Researcher: Our binder covers a patch of strands and neighbouring loops on the stress-response A/B barrel domain-containing protein from Hydnomerulius pinastri MD-312.

The target sequence is: MASPTHALPPIIAMPIHHTVLLKLKQGVSLADIEKVKSSLFSLPSKIPAFTSAKAGKTIPHALDHGFDTGVIFEFKDEDALMNGYMPHKAHTDYAEETAQYIEGQSCIQPTST

The starting 73-residue minibinder is: GEIEGKEVFISVDPRKGKVYALVFDPETETNRPFVLDLGPPPSLSPRTIRPYEREARRRILREIREVLRAEAQ

Backbone model:
């Protein structure tokens, strides 16, 4: 008798919204800022783990604390994020290539659906 | 959640004493980052963290609504 009952934890995945806010260093050129943004926005096309991405033009406002851009990267579950995206060469290459320009980065993984 | 047709993603970082949000407008494909500095809570215990996170979310949602209201004028 096959026993499918060994699947104890819920397999029903909650989509993960990996939200990234970037603040670039003072004095970084507009060309380099756009290069960083383009590199970040290109990751969904290079990494199969993505289910969607929301990357748009950033609208400055008084309460942004100088954060220059943000994206919301969606993955079907935590495995896709932690094993499909985080160690992927395109992501680690991006991180290495852009680190010199970044003053601060916040990675947000909200639990609300 | 959602406010006025825009998607809102909020995360509270008690260790750094900050709350972050990103507000995405799917119609214009634009986003707005928000950051508030609340200072860290007196402890990281669940009893302390839960009300801290609730207050953090309340405050950043208020700021988001004020910005969106001002832009609608």
């Amino acid at each position: 008798m096959a026993s499918p009952t060994h699947a104890l934890p819920p397999i029903i995945a909650m989509p993960i919204h990996h939200t990234v806010l970037l603040k670039l260093k003072q004095g970084v050129s507009l060309a380099d800022i756009e290069k960083v943004k383009s590199s970040l926005f290109s990751l969904p096309s290079k990494i199969p783990a993505f289910t969607s991405a929301k990357a748009g033009k950033t609208i400055p406002h008084a309460l942004d604390h100088g954060f220059d851009t943000g994206v919301i990267f969606e993955f079907k579950d935590e495995d896709a994020l932690m094993n499909g995206y985080m160690p992927h060469k395109a992501h680690t290459d991006y991180a290495e290539e852009t680190a010199q320009y970044i003053e601060g980065q916040s990675c947000i993984q909200p639990t609300s659906t | 959640g959602e406010i006025e047709g825009k998607e809102v993603f909020i995360s509270v970082d008690p260790r750094k004493g900050k709350v972050y949000a990103l507000v995405f407008d799917p119609e214009t494909e634009t986003n707005r980052p928000f950051v508030l500095d609340l200072g860290p809570p007196p402890s990281l215990s669940p009893r302390t963290i839960r009300p801290y996170e609730r207050e953090a979310r309340r405050r950043i949602l208020r700021e988001i609504r004020e910005v969106l209201r001002a832009e609608a004028q």

Modeller: The binder lays its second and third strands over the target's sheet, while its fourth follows the loop from target Lys57 to His65. All structures and outcomes here are computed predictions, with no experimental test behind them. Each round compares a change with the incumbent, the best design so far.

Researcher: What does asparagine 31 to tyrosine do, on the binder's fourth strand?

Modeller: It is predicted to impair binding. Asn31 hydrogen-bonds to target Thr58 and the backbones of Gly56 and Gly70, and pairs through its own backbone with Lys57 and Ile59. Tyrosine yields no reliable bound arrangement, perhaps because its ring cannot fit there.

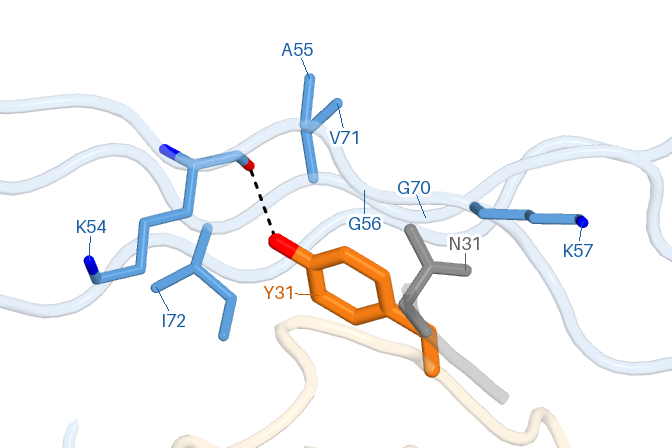
Asparagine 31 to tyrosine near target Gly56, Lys57 and Gly70, with the old side chain gray, the new one orange and target residues blue. These views use one predicted model apiece and draw its polar contacts as dashes; a bond that most other predictions lack is treated as absent in the text.

Researcher: And asparagine 31 to glutamine?

Modeller: This is predicted to improve binding greatly, and Gln31 enters the incumbent. It keeps those hydrogen bonds and also nestles against target Ala55, Gly56 and Thr58. The extra methylene probably fills space while preserving the amide's bonding.

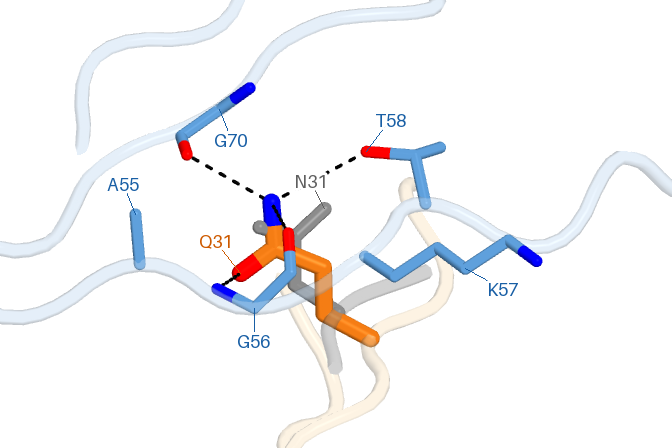
Asparagine 31 to glutamine, with target Ala55, Gly56, Thr58 and Gly70.

Researcher: On the third strand, what about phenylalanine 24 to tyrosine?

Modeller: Predicted binding is essentially unchanged, so Phe24 stays. Either ring rests against target Lys54 and Ile72, and the hydroxyl finds no new partner.

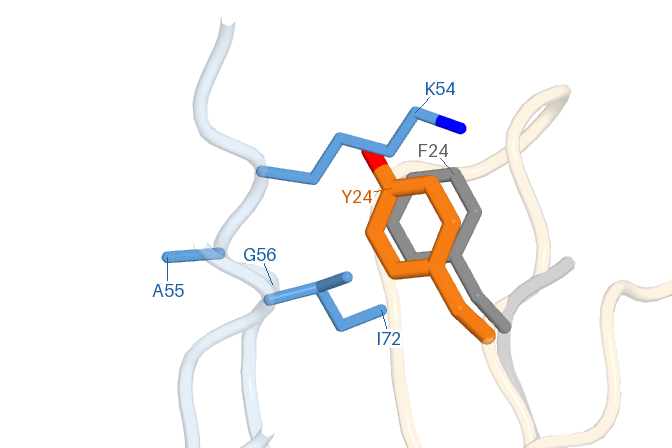
Phenylalanine 24 to tyrosine, with target Lys54 and Ile72.

Researcher: And phenylalanine 24 to valine?

Modeller: Valine is predicted to impair binding. It still meets target Ile72 but loses Lys54, which suggests that bridging them takes a ring's reach.

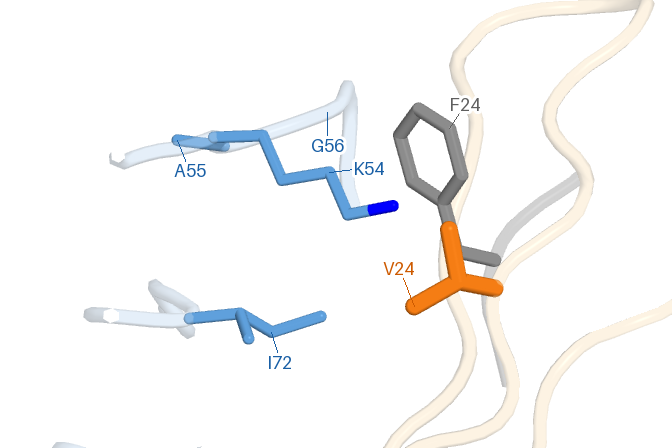
Phenylalanine 24 to valine, with target Lys54 and Ile72.

Researcher: How does proline 33 to aspartate fare on the fourth strand?

Modeller: It is expected to impair binding. Pro33 sits against target Leu21, Thr58, Asp64 and Phe67. Aspartate keeps only Leu21 and the backbone hydrogen bond to His61, and binder Gln31 loses its hydrogen bond to Thr58. A charge probably suits this largely nonpolar pocket poorly.

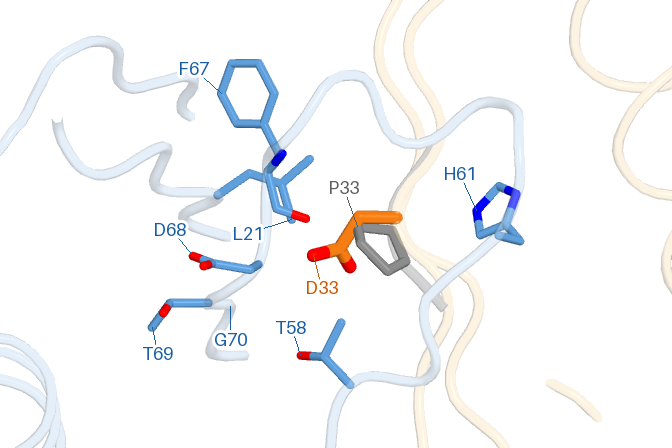
Proline 33 to aspartate, with target Leu21, Thr58, His61 and Phe67.

Researcher: What about aspartate 13 to phenylalanine, on the second strand?

Modeller: The prediction is that it impairs binding. Asp13 leans on target Cys107, which phenylalanine only grazes, so the added bulk seems to find little to cover.

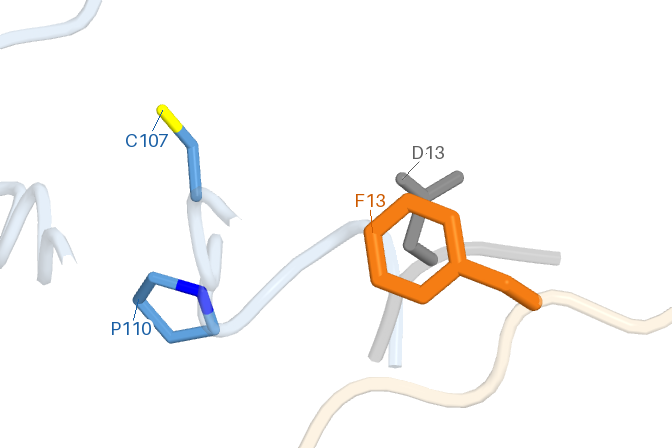
Aspartate 13 to phenylalanine, with target Cys107 and Pro110.

Researcher: And phenylalanine 34 to leucine, on the fourth?

Modeller: Predicted binding holds about level, and Phe34 remains. Leucine also contacts target His61. Binder Val67 gains contact with that histidine, while Arg32 and Pro33 lose theirs and Gln31 lies less closely against target Thr58. These shifts may roughly cancel.

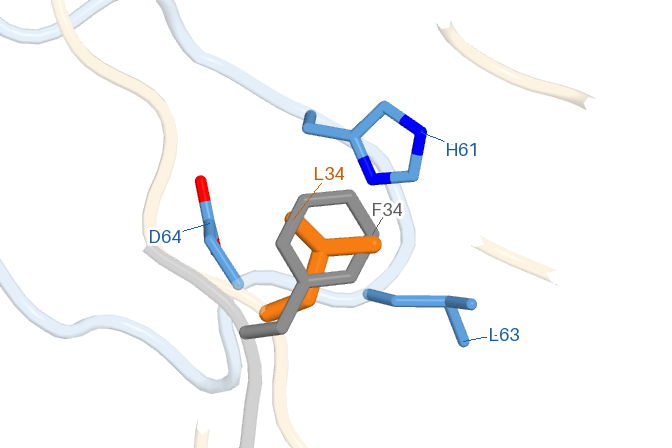
Phenylalanine 34 to leucine, with target His61, Leu63 and Asp64.

Researcher: In the binder's helix, what does glutamate 63 to tryptophan do?

Modeller: It is predicted to impair binding. Both side chains touch the target's Leu63, but with tryptophan, binder Val35 loses its backbone hydrogen bond to target His65. The large ring may nudge that loop aside.

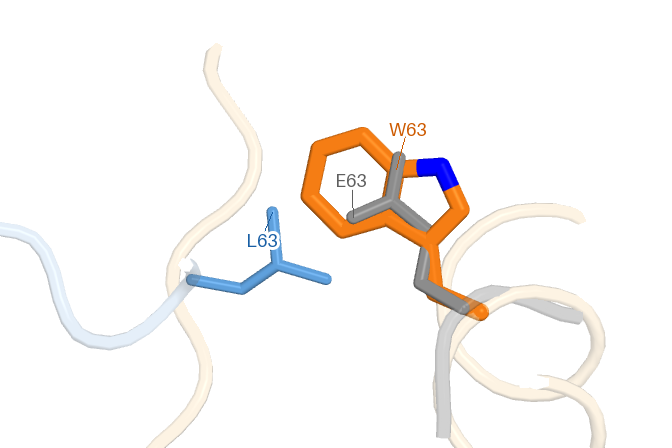
Binder glutamate 63 to tryptophan, with target Leu63.

Researcher: What of phenylalanine 9 to valine, on the second strand?

Modeller: That is expected to impair binding. Phe9 covers target His17 and Ile72, whereas valine merely brushes Thr19, Ile72 and Ile108. Binder Phe24 picks up target Ala55, apparently too little to make up for the missing ring.

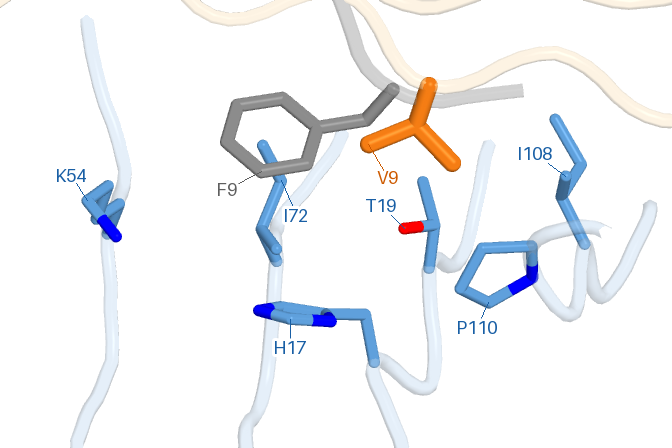
Phenylalanine 9 to valine, with target His17, Thr19, Ile72 and Ile108.

Researcher: And arginine 57 to methionine, in the helix?

Modeller: Methionine is predicted to impair binding. Neither residue touches the target consistently, and binder Phe9 even gains target Thr19, so the contacts do not explain this.

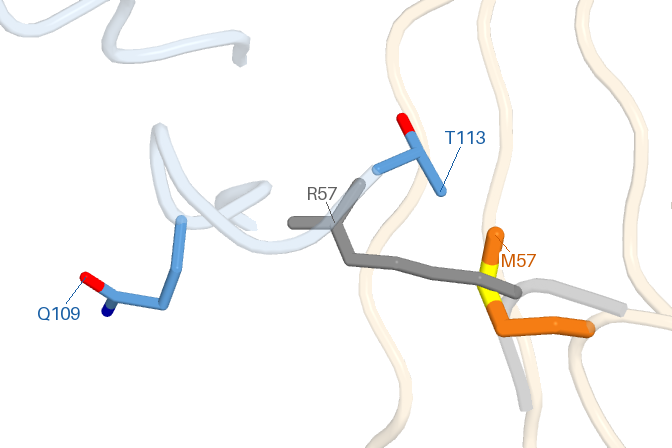
Arginine 57 to methionine, with target Gln109 and Thr113.

Researcher: What happens with arginine 32 to glutamate, on the fourth strand?

Modeller: The charge reversal is predicted to impair binding. Both residues lie against target Ile59 and His61. Repulsion from the loop's Asp64 and Asp68 is conceivable, but the contacts leave the cause open.

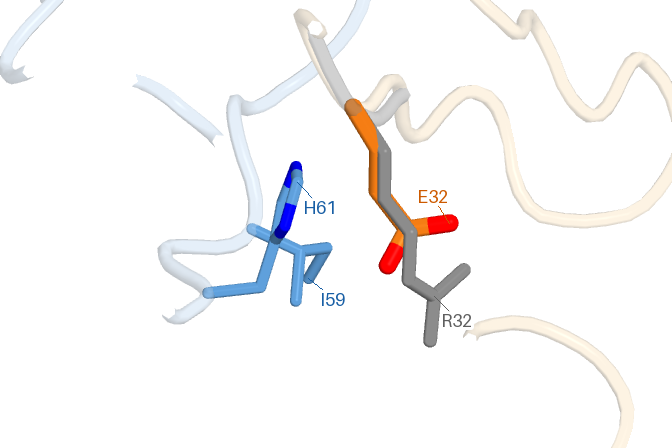
Arginine 32 to glutamate, with target Ile59 and His61.

Researcher: And leucine 22 to phenylalanine, on the third?

Modeller: It is predicted to impair binding severely. Leu22 sits among target Thr19, Leu21, Gly70, Val71 and Ile72. Phenylalanine has the same neighbours, so the contacts alone give no reason, though a rigid ring may crowd this central spot.

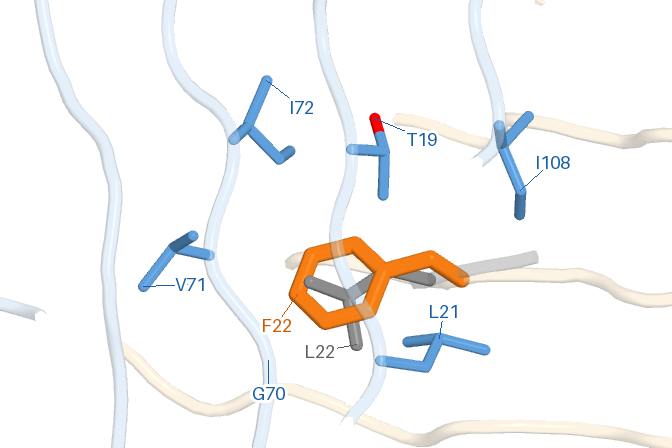
Leucine 22 to phenylalanine, with target Thr19, Leu21, Gly70, Val71 and Ile72.

Researcher: Next door, what about alanine 21 to leucine?

Modeller: This change is expected to impair binding. Alanine skims target Leu21, and leucine adds only a glancing touch on Ile108, while binder Pro33 loses target Asp64. Extra bulk may disturb how the strands sit.

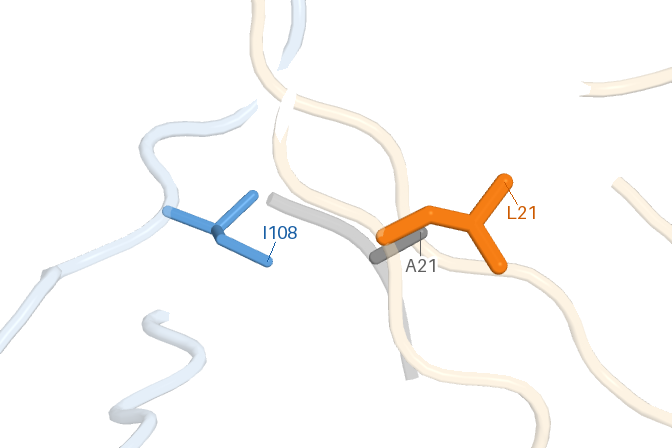
Alanine 21 to leucine, with target Ile108.

Researcher: How about valine 67 to tyrosine, in the helix?

Modeller: Tyrosine is predicted to improve binding and joins Gln31 in the incumbent. Valine only grazes target His61 and Leu63, whereas the longer aromatic side chain settles against His61, probably giving the loop firmer support. Binder Phe9 also gains target Thr19.

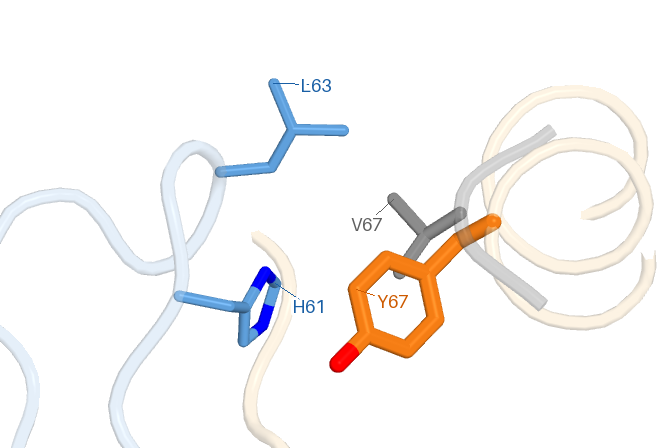
Valine 67 to tyrosine, with target His61 and Leu63.

Researcher: And valine 12 to leucine, on the second strand?

Modeller: It makes little predicted difference, so Val12 stays. Valine has no lasting contact with the target, and leucine just brushes its Gln109, presumably too lightly to matter.

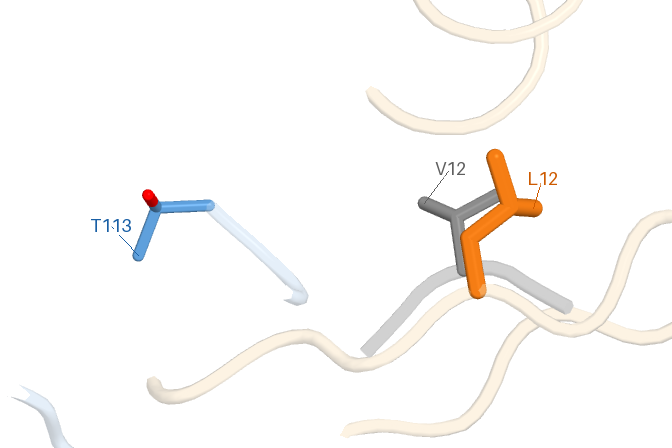
Valine 12 to leucine, with target Thr113.

Researcher: What does tyrosine 20 to glutamate do on the third strand?

Modeller: Binding is predicted to stay much the same, and Tyr20 is kept. Glutamate trades the ring's contacts with target Leu21, Phe67 and Ser106 for a hydrogen bond to Ser106. Binder Ser11 gains target Ile108 and Leu36 gains Leu63, while Leu22 loses Gly70 and Gln31 loses Ala55. The exchange appears even.

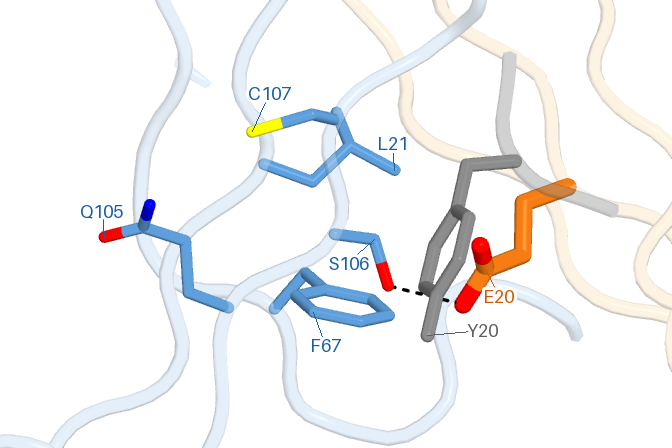
Tyrosine 20 to glutamate, with target Leu21, Phe67 and Ser106.

Researcher: And proline 33 to isoleucine, on the fourth strand?

Modeller: It is predicted to improve binding, so the incumbent takes Ile33. Isoleucine keeps target Leu21, Thr58 and Phe67 and the backbone hydrogen bond to His61, and exchanges Asp64 for Thr69. Binder Ser11 gains target Ile108 and Phe24 gains Gly56, while Phe9 loses Thr19, Leu22 loses Gly70 and Gln31 loses Ala55. A branched nonpolar side chain probably fills this pocket better than proline or aspartate.

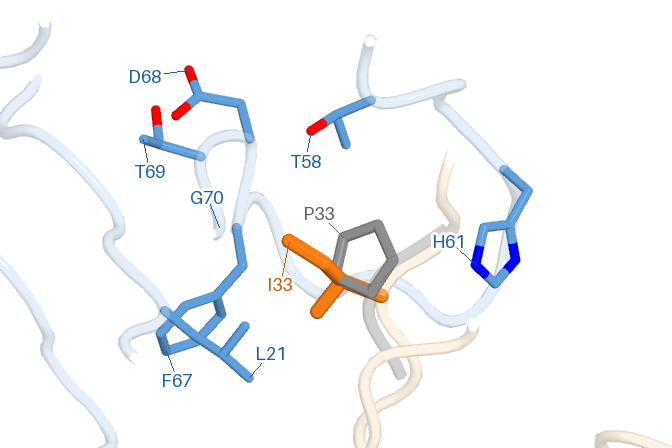
Proline 33 to isoleucine, with target Leu21, Thr58, Phe67 and Thr69.

Researcher: Which design comes out best overall?

Modeller: The one carrying Gln31, Ile33 and Tyr67. It is predicted to improve binding greatly over the start, with a confidently modelled interface.

Its sequence is: GEIEGKEVFISVDPRKGKVYALVFDPETETQRIFVLDLGPPPSLSPRTIRPYEREARRRILREIREYLRAEAQ

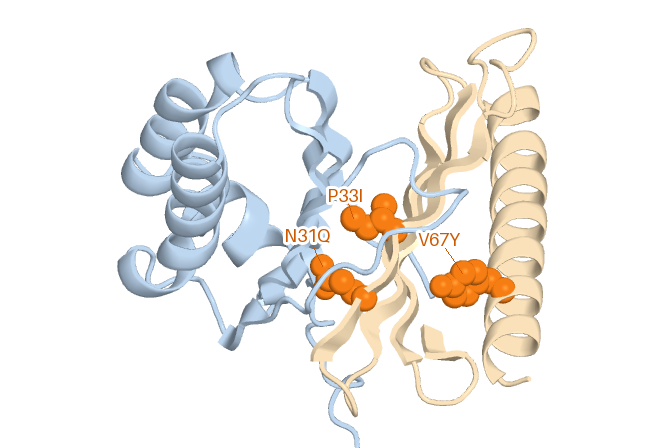
The final complex, with the target pale blue, the binder pale orange and the side chains that differ from the start as orange spheres.

Researcher: So what does this target want from a binder?

Modeller: The predictions favor a strand that pairs with the backbone of target Lys57, Ile59 and Leu63. Along it, they favor glutamine at binder position 31 to bond with target Gly56, Thr58 and Gly70, and isoleucine at 33 for the pocket by target Leu21 and Phe67. Over the sheet, they prefer leucine at 22 and rings at 9 and 24, around target Ile72. From the helix, tyrosine at 67 supports target His61.

Positions 12, 20 and 34 tolerate the alternatives tried. The predictions argue most strongly against phenylalanine at 22. They also discourage tyrosine at 31, acidic residues at 32 or 33, valine at 9 or 24, methionine at 57, and the bulkier replacements at 13, 21 and 63.